The target was a UspA domain-containing protein from Burkholderiaceae.

Target sequence: MLKLLVPVGQSQRSLQAVRHAAFLYHERCASEVVLVNVQPPLESTRLEAFHSLAKLRQIEHDFSEGELAQAIGILKDADVKYSVAMKVGPIADAIAACATENGCDEIVVVAPRRDPVHALTHCFHRSILDRLVRIASVPVTAVR

Starting binder sequence: MKKYSARIEVYYNPEKGVFNFELSVESEDDEDDEDDEEVEEIYDELSKMKVILHKLLIFLLNQ

Here is the predicted structure of the unmutated complex.
Amino acid sequence: MLKLLVPVGQSQRSLQAVRHAAFLYHERCASEVVLVNVQPPLESTRLEAFHSLAKLRQIEHDFSEGELAQAIGILKDADVKYSVAMKVGPIADAIAACATENGCDEIVVVAPRRDPVHALTHCFHRSILDRLVRIASVPVTAVR
Amino acid sequence: MKKYSARIEVYYNPEKGVFNFELSVESEDDEDDEDDEEVEEIYDELSKMKVILHKLLIFLLNQ
């Protein structure tokens, strides 16, 4: 049975990956789920010290924290064996390292759907997925 | 009747020796797919199919 790593808080659809991991657990394909929340490193720049960049990073942190709480709720309600890892660093690198550190057999992530309104967000999240696939030593399953 | 398209894309990374997967479900109406229970059920079926497919691919790779 597989130990699954599920990153949360990187996009609003991360809970879909959590639901699929819970499904695999109840189908007896997985034995436990590790939730990982990665915050990007805080960089000190003139723009970041300026209030608008600091405010944007706080908004992203608040979203990430709320999604993690929802993910935990899903796993608790489904009676899934789980643990939580908190990481800071480049997102794909931290996810891959977390999989190794926790002995995970597979990474389950969300891939953003194409959305012309959110094209920049799509490109950012797609680049994270592409890097993760390149560097991970375990299978990556993306749910779009 | 609402129509759906479902896909499993498989990628082999020979450097890492692993298979990677992308599962997608699209409907003709993409405005509320997150809240669509049929989409979630289709993802569940794709996940079961992916597990079976992955085991088969590993078996074939190891022939």

All structures here were predicted, and every change in binding was scored by a computational model rather than measured.

## Variant 1: D44->Q and K48->L

D44 and K48, in the binder's helix, both rested against target F23. With these replacements, the binder was predicted to bind far more weakly than the starting design, the initial baseline. No reliable complex emerged, so neither change could be blamed alone.

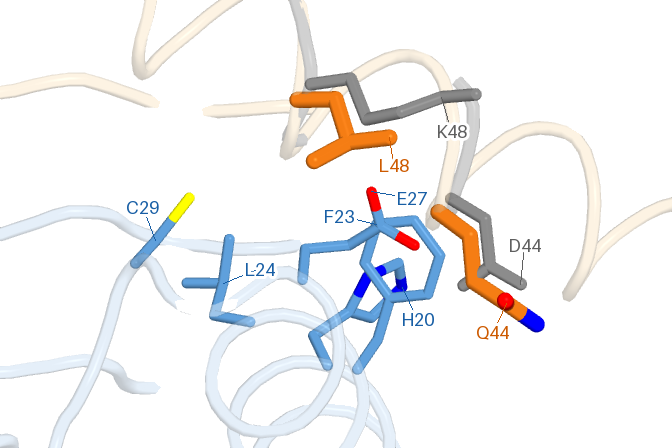
K48->L and D44->Q overlaid on the earlier pose near target F23 and E27, with old side chains gray, new ones orange and target residues blue. Here and below, any dashes link polar atoms that lie close in one sampled model; the text follows the consensus of the predictions, so the two can differ.

## Variant 2: K16->H, N20->I and L23->M

Binder loop residue K16 touched target I135 and A136. In the binder's second strand, N20 hydrogen-bonded to the backbone of target V140, and L23 paired its backbone with target A142 and R144. The combination was far inferior by the score and could not be placed with confidence. Isoleucine lacks asparagine's hydrogen-bonding side chain, one possible cost among several.

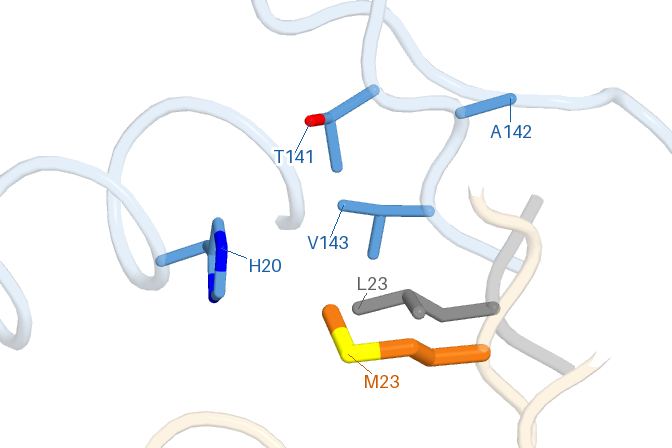
L23->M beside target T141, A142 and V143.

## Variant 3: D44->Q

This time binder D44, next to target F23, was replaced alone. The change was predicted to be neutral and was not kept. Glutamine preserved the F23 contact, suggesting that the negative charge mattered little here.

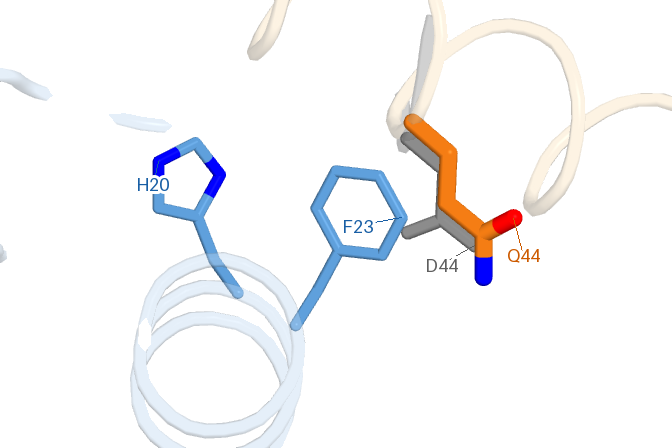
D44->Q beside target H20 and F23.

## Variant 4: V18->W and L23->R

Along the binder's second strand, V18 lay against target V138 and P139, and L23 against target T141. Predicted binding became much worse, with no dependable pose. A bulky indole or a long charged side chain may have fitted poorly where the strands met, but their effects were not separated.

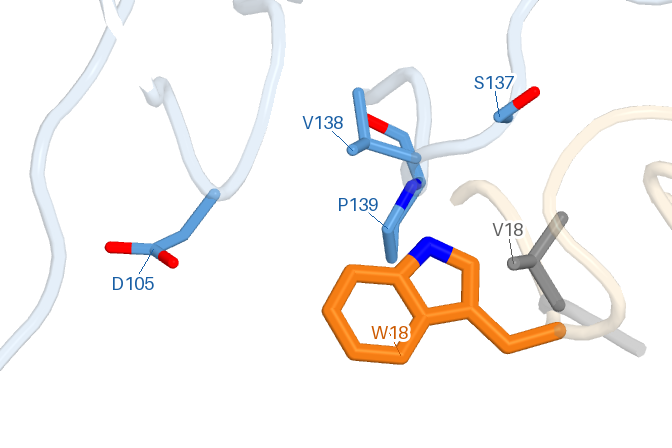
V18->W overlaid on the earlier pose near target V138 and P139.

## Variant 5: Y43->M and D44->Q

In the binder's helix, Y43 contacted target H20 and V143, while D44 contacted target F23. This variant was predicted to bind more tightly and became the baseline.

M43 kept V143 but left H20, and Q44 stayed on F23. Binder E22 and L23 also gained contacts with target A111 and V143, respectively. Since D44->Q alone had been neutral, methionine probably made the difference, perhaps because its slimmer, flexible chain let the strand settle closer.

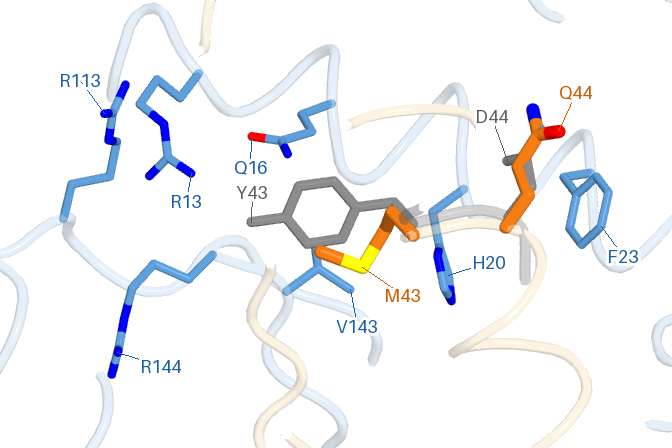
Y43->M and D44->Q near target H20, F23 and V143.

## Variant 6: F21->Y and M43->W

Binder F21 made backbone hydrogen bonds with target V140 and A142 and leaned on target T141, while binder M43 touched target V143. The pair was predicted to be strongly deleterious, and its placement was uncertain. Both replacements added bulk, which may have crowded the junction of binder strand, helix and target.

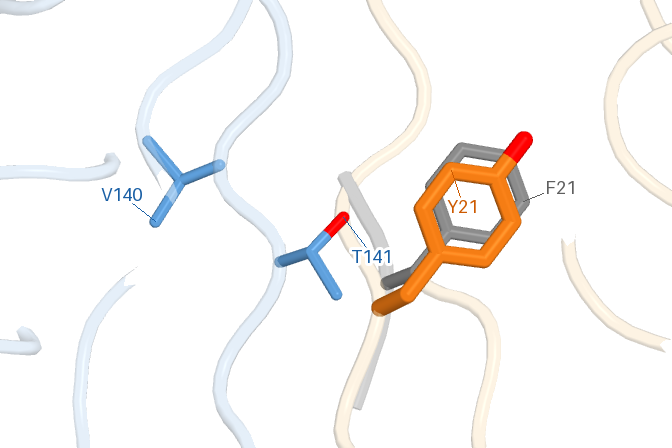
F21->Y beside target V140 and T141.

## Variant 7: K48->E

This replacement reversed the charge of binder K48, which lay on target F23. The variant was predicted to bind far worse. E48 still reached F23, but its carboxylate sat close to target E27, making repulsion between like charges the likely cause.

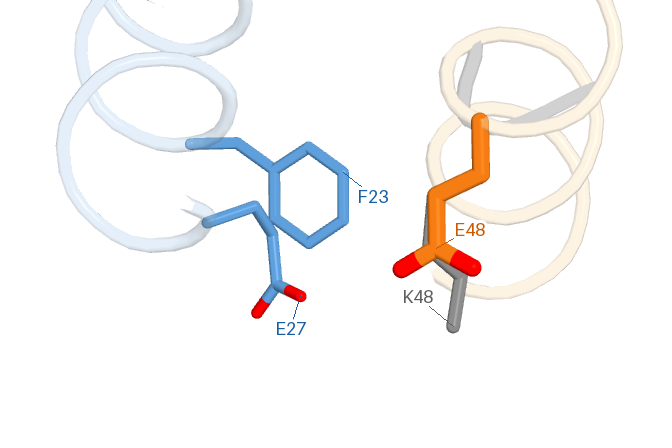
K48->E beside target F23 and E27.

## Variant 8: E22->D and S24->W

On the binder's second strand, E22 touched target A111 and formed salt bridges with target R126 and R144. Binder S24 also touched R144. The result was inferior by the score.

The shorter D22 kept only the R144 bridge, W24 lay against R144, and binder L23 lost target V143. These losses may have outweighed a new salt bridge between binder K48 and target E27.

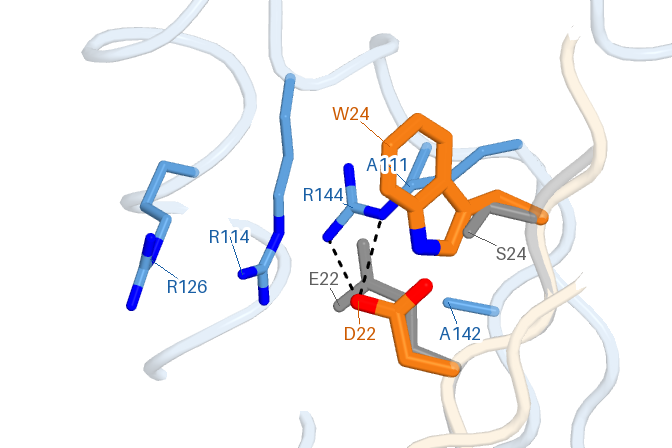
E22->D and S24->W near target A111, R126 and R144.

## Variant 9: E40->Y and V51->L

In the binder's helix, E40 only grazed target R19, and V51 touched target C29. Predicted binding was essentially unchanged, so the baseline stood. Y40 brushed target R19 and F23, and L51 stayed on C29. The larger side chains apparently found little extra surface to cover.

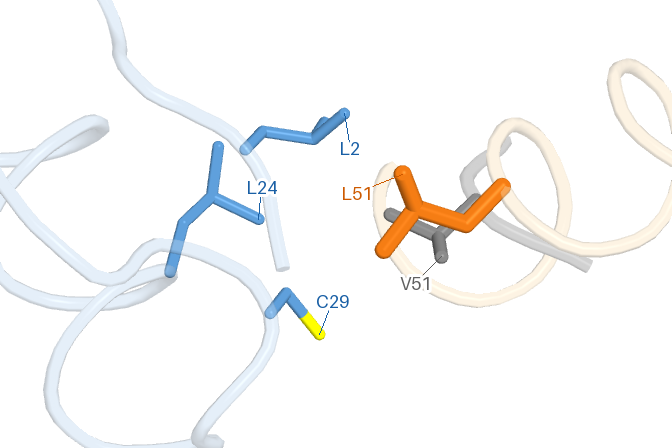
V51->L near target L2, L24 and C29.

## Variant 10: H54->R

H54, farther along the binder's helix, rested on target P139. With arginine there, the binder was predicted to bind more weakly. R54 reached target L2 and formed a salt bridge with target E106, but it left P139, and binder L23 lost target V143. The new charge pair seemingly did not repay the lost packing.

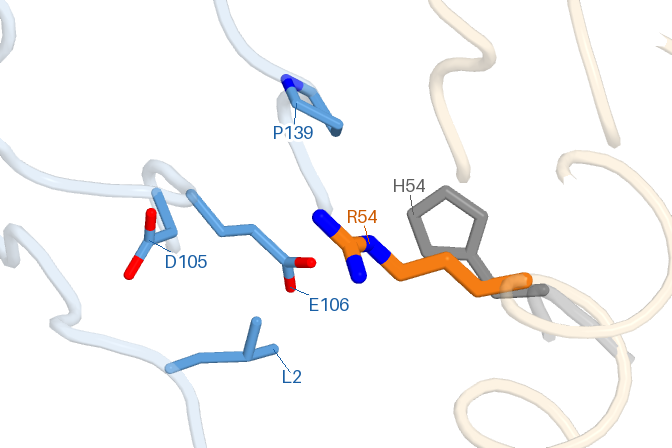
H54->R near target L2, E106 and P139.

## Variant 11: L23->F, K50->R and V51->S

Binder L23 contacted target T141 and V143. In the helix, K50 made a salt bridge to target E106 and a hydrogen bond to T141, while V51 touched target C29. The score marked this variant as far inferior, and no trustworthy pose was found. Larger side chains around T141 might have disturbed the strand pairing.

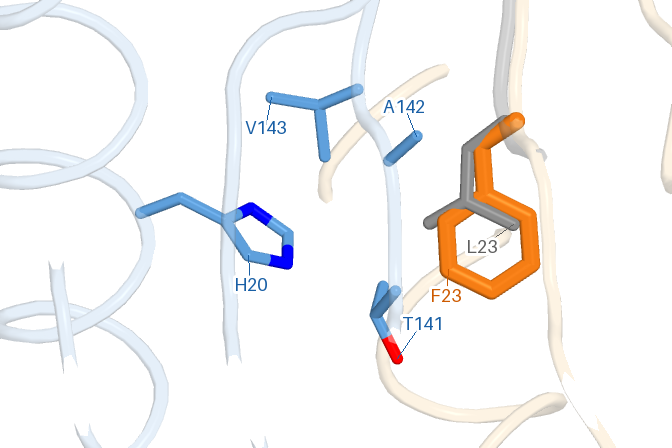
L23->F near target H20, T141 and V143.

## Variant 12: E22->L

Binder E22 touched target A111 and paired its charge with target R126 and R144. Replacing it with leucine was predicted to be beneficial, and the change joined the baseline.

L22 nestled against target A142 and R144. E9, in the binder's first strand, took up a salt bridge to R144, while binder S24 lost its packing there. Arginine has a hydrocarbon stem as well as a charged tip, so leucine plausibly supplied nonpolar contact while E9 satisfied the charge.

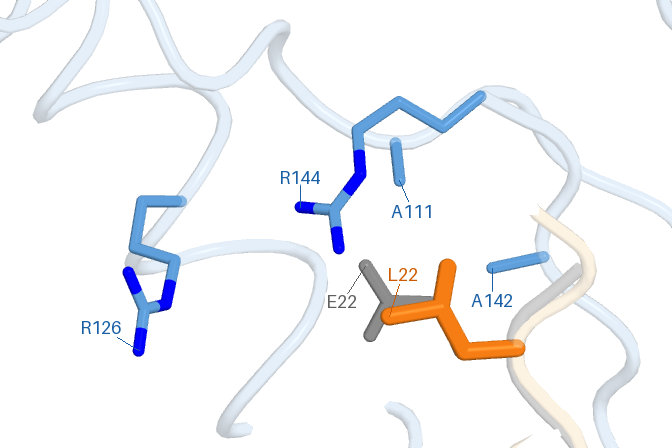
E22->L near target R126, A142 and R144.

## Variant 13: V18->D, S47->L and K50->Q

Binder V18 covered target V138 and P139, S47 hydrogen-bonded to target H20, and K50 engaged target E106 and T141. Together, the replacements were predicted to be highly deleterious.

L47 spread across target H20, F23 and L24, but D18 lost V138, and Q50 merely touched T141 without lysine's polar bonds. The bridge from binder E9 to target R144 also disappeared. Placing a charge on a nonpolar patch and removing the lysine were both plausible costs.

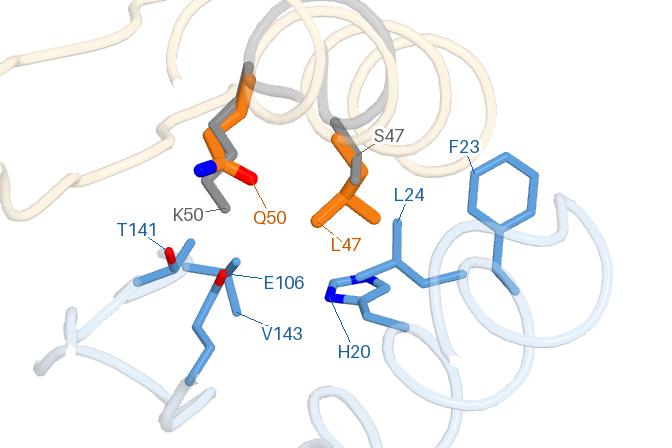
S47->L and K50->Q near target H20, F23, E106 and T141.

## Variant 14: R7->G, D32->E and K48->L

Binder R7, in the first strand, sat near the like-charged target R114. Loop residue D32 skimmed target R113, and K48 lay on target F23. The variant scored about level with the baseline and was not adopted.

G7 had no stable contact, E32 grazed target R13, and L48 touched target F23 and E27. Binder K50 lost its packing on target T141. Small gains and losses may have cancelled.

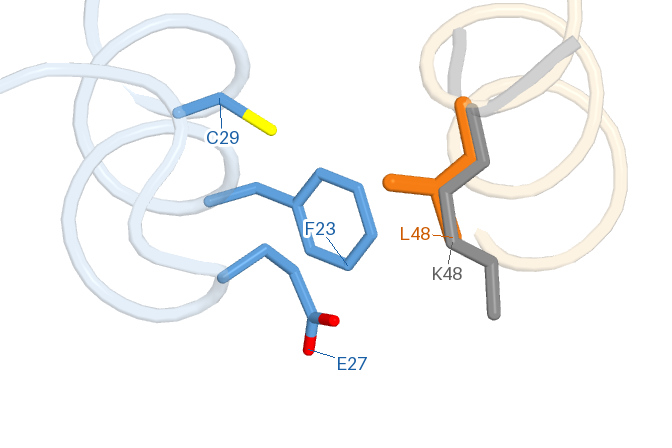
K48->L near target F23, E27 and C29.

## Variant 15: F21->K, L22->F and L23->A

These consecutive binder residues ran alongside target V140 to R144, with F21 and L23 supplying backbone hydrogen bonds. The variant was predicted to bind much more weakly and gave no convincing complex. Backbone pairing depends on side chains holding a strand in place, and losing the hydrophobic bulk at 21 and 23 may have removed that support.

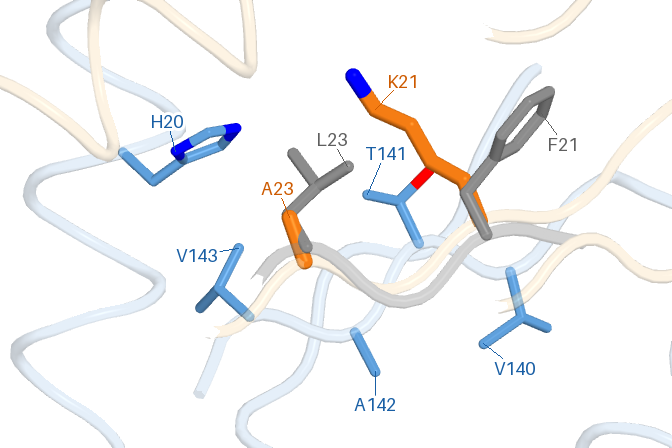
L23->A and F21->K overlaid on the earlier pose along target V140 to V143.

## Variant 16: E34->D, S47->A and K48->L

Binder loop residue E34 lay against target R113 and formed a salt bridge with it. S47 hydrogen-bonded to target H20 and, like K48, touched target F23. This combination was superior by the score and became the baseline.

D34 kept the salt bridge, A47 kept F23 without the H20 bond, and L48 touched target F23 and E27. Binder R7 no longer sat near target R114, although binder L23 lost target V143. Alanine and leucine favor helices and suit an aromatic neighbor, which may have helped, but no single replacement could be credited.

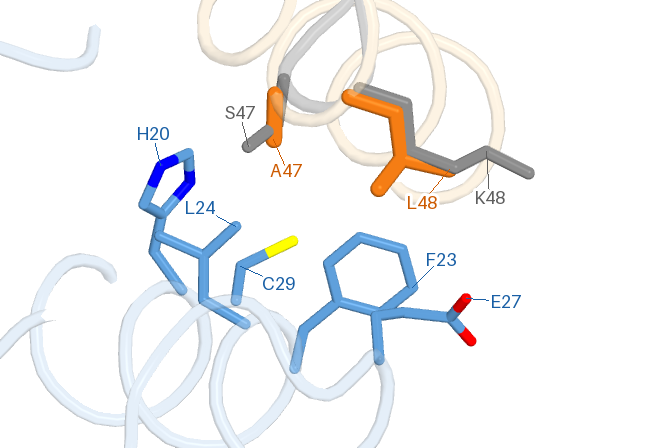
S47->A and K48->L near target H20, F23 and E27.

## Variant 17: V51->A

Binder V51 touched target C29. Trimming it to alanine was predicted to be neutral, and valine stayed. A51 made no lasting target contact, while binder L23 and M43 picked up target V143 and H20, respectively, and binder R7 again approached target R114. The C29 contact appeared dispensable.

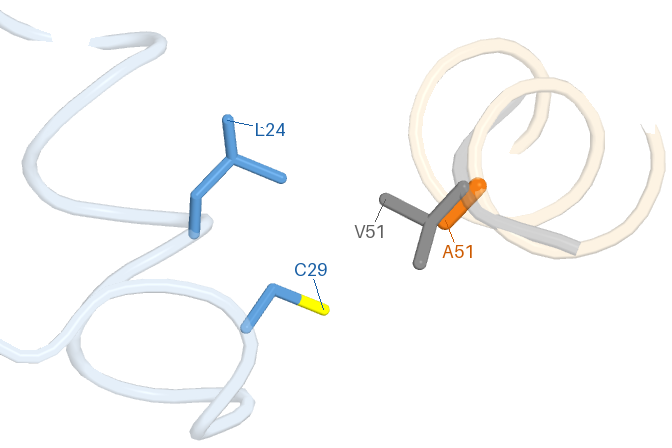
V51->A beside target L24 and C29.

## Variant 18: L23->F and K50->Q

Binder L23 and K50 both met target T141, and K50 also bridged to target E106. Binding was predicted to be far worse, with no well-defined pose. Glutamine cannot form that salt bridge, and phenylalanine may have been too large, though neither was tested alone.

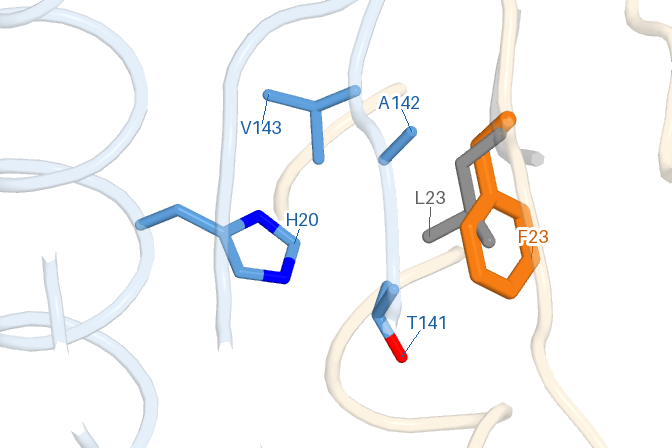
L23->F overlaid on the earlier pose near target T141 and V143.

## Variant 19: F19->Y, M43->W and L48->N

Binder strand residue F19 lightly brushed target P139 and V140. In the helix, M43 touched target V143, and L48 touched target F23 and E27. The set was predicted to be deleterious.

Y19 remained peripheral, W43 added target Q16 and R144, and N48 lost E27. Binder D34 lost its salt bridge to target R113, and binder K50 its hydrogen bond to target T141. Accommodating tryptophan may have shifted the binder, although the other replacements could have contributed.

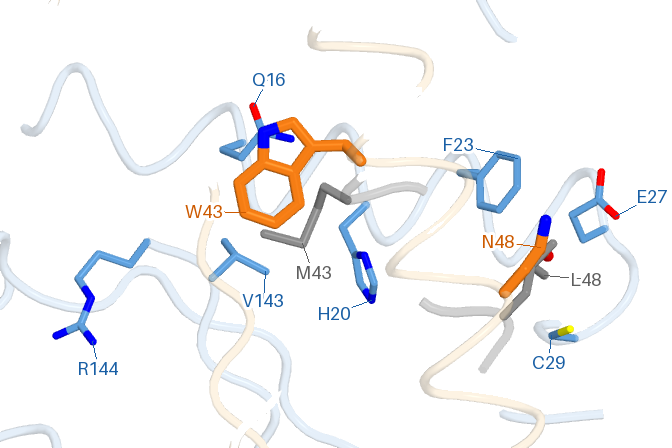
M43->W and L48->N near target Q16, F23, E27 and V143.

## What the predictions favored

The best design was variant 16, far superior to the start by the score and with a confidently predicted interface. It carried E22->L, E34->D, Y43->M, D44->Q, S47->A and K48->L.

Final binder sequence: MKKYSARIEVYYNPEKGVFNFLLSVESEDDEDDDDDEEVEEIMQELALMKVILHKLLIFLLNQ

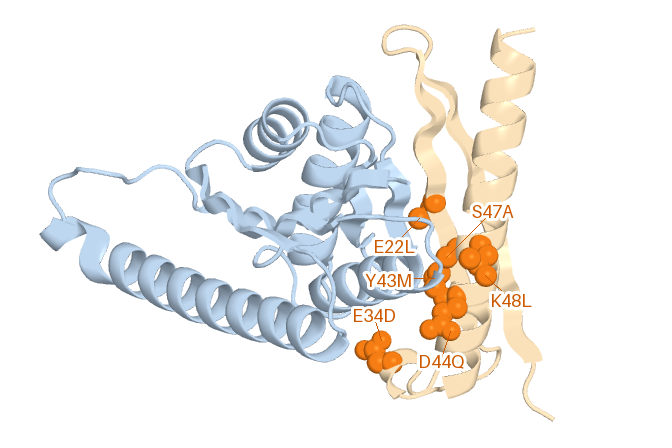
The final complex, with the target pale blue, the binder pale orange and side chains that differ from the start as orange spheres.

The predictions favored a binder strand paired with target V140 to R144, with hydrophobic V18, F21 and L23 and a hydrogen-bonding N20. Leucine was preferred at binder position 22, with E9 answering the charge of target R144 and acidic loop residues 33 and 34 meeting target R113.

On the binder's helix, they favored flexible methionine at 43 against target V143, and uncharged Q44, A47 and L48 around target F23. The best design also retained K50 for target E106 and T141, and H54 for target P139. Position 51 accepted smaller or larger aliphatic side chains.

The clearest things to avoid were a negative charge at binder position 48, beside target E27, and arginine at 54. Every variant that altered binder V18, N20, F21, L23 or K50, or put tryptophan at 43, was also predicted to bind worse, though those replacements were only ever tested alongside others.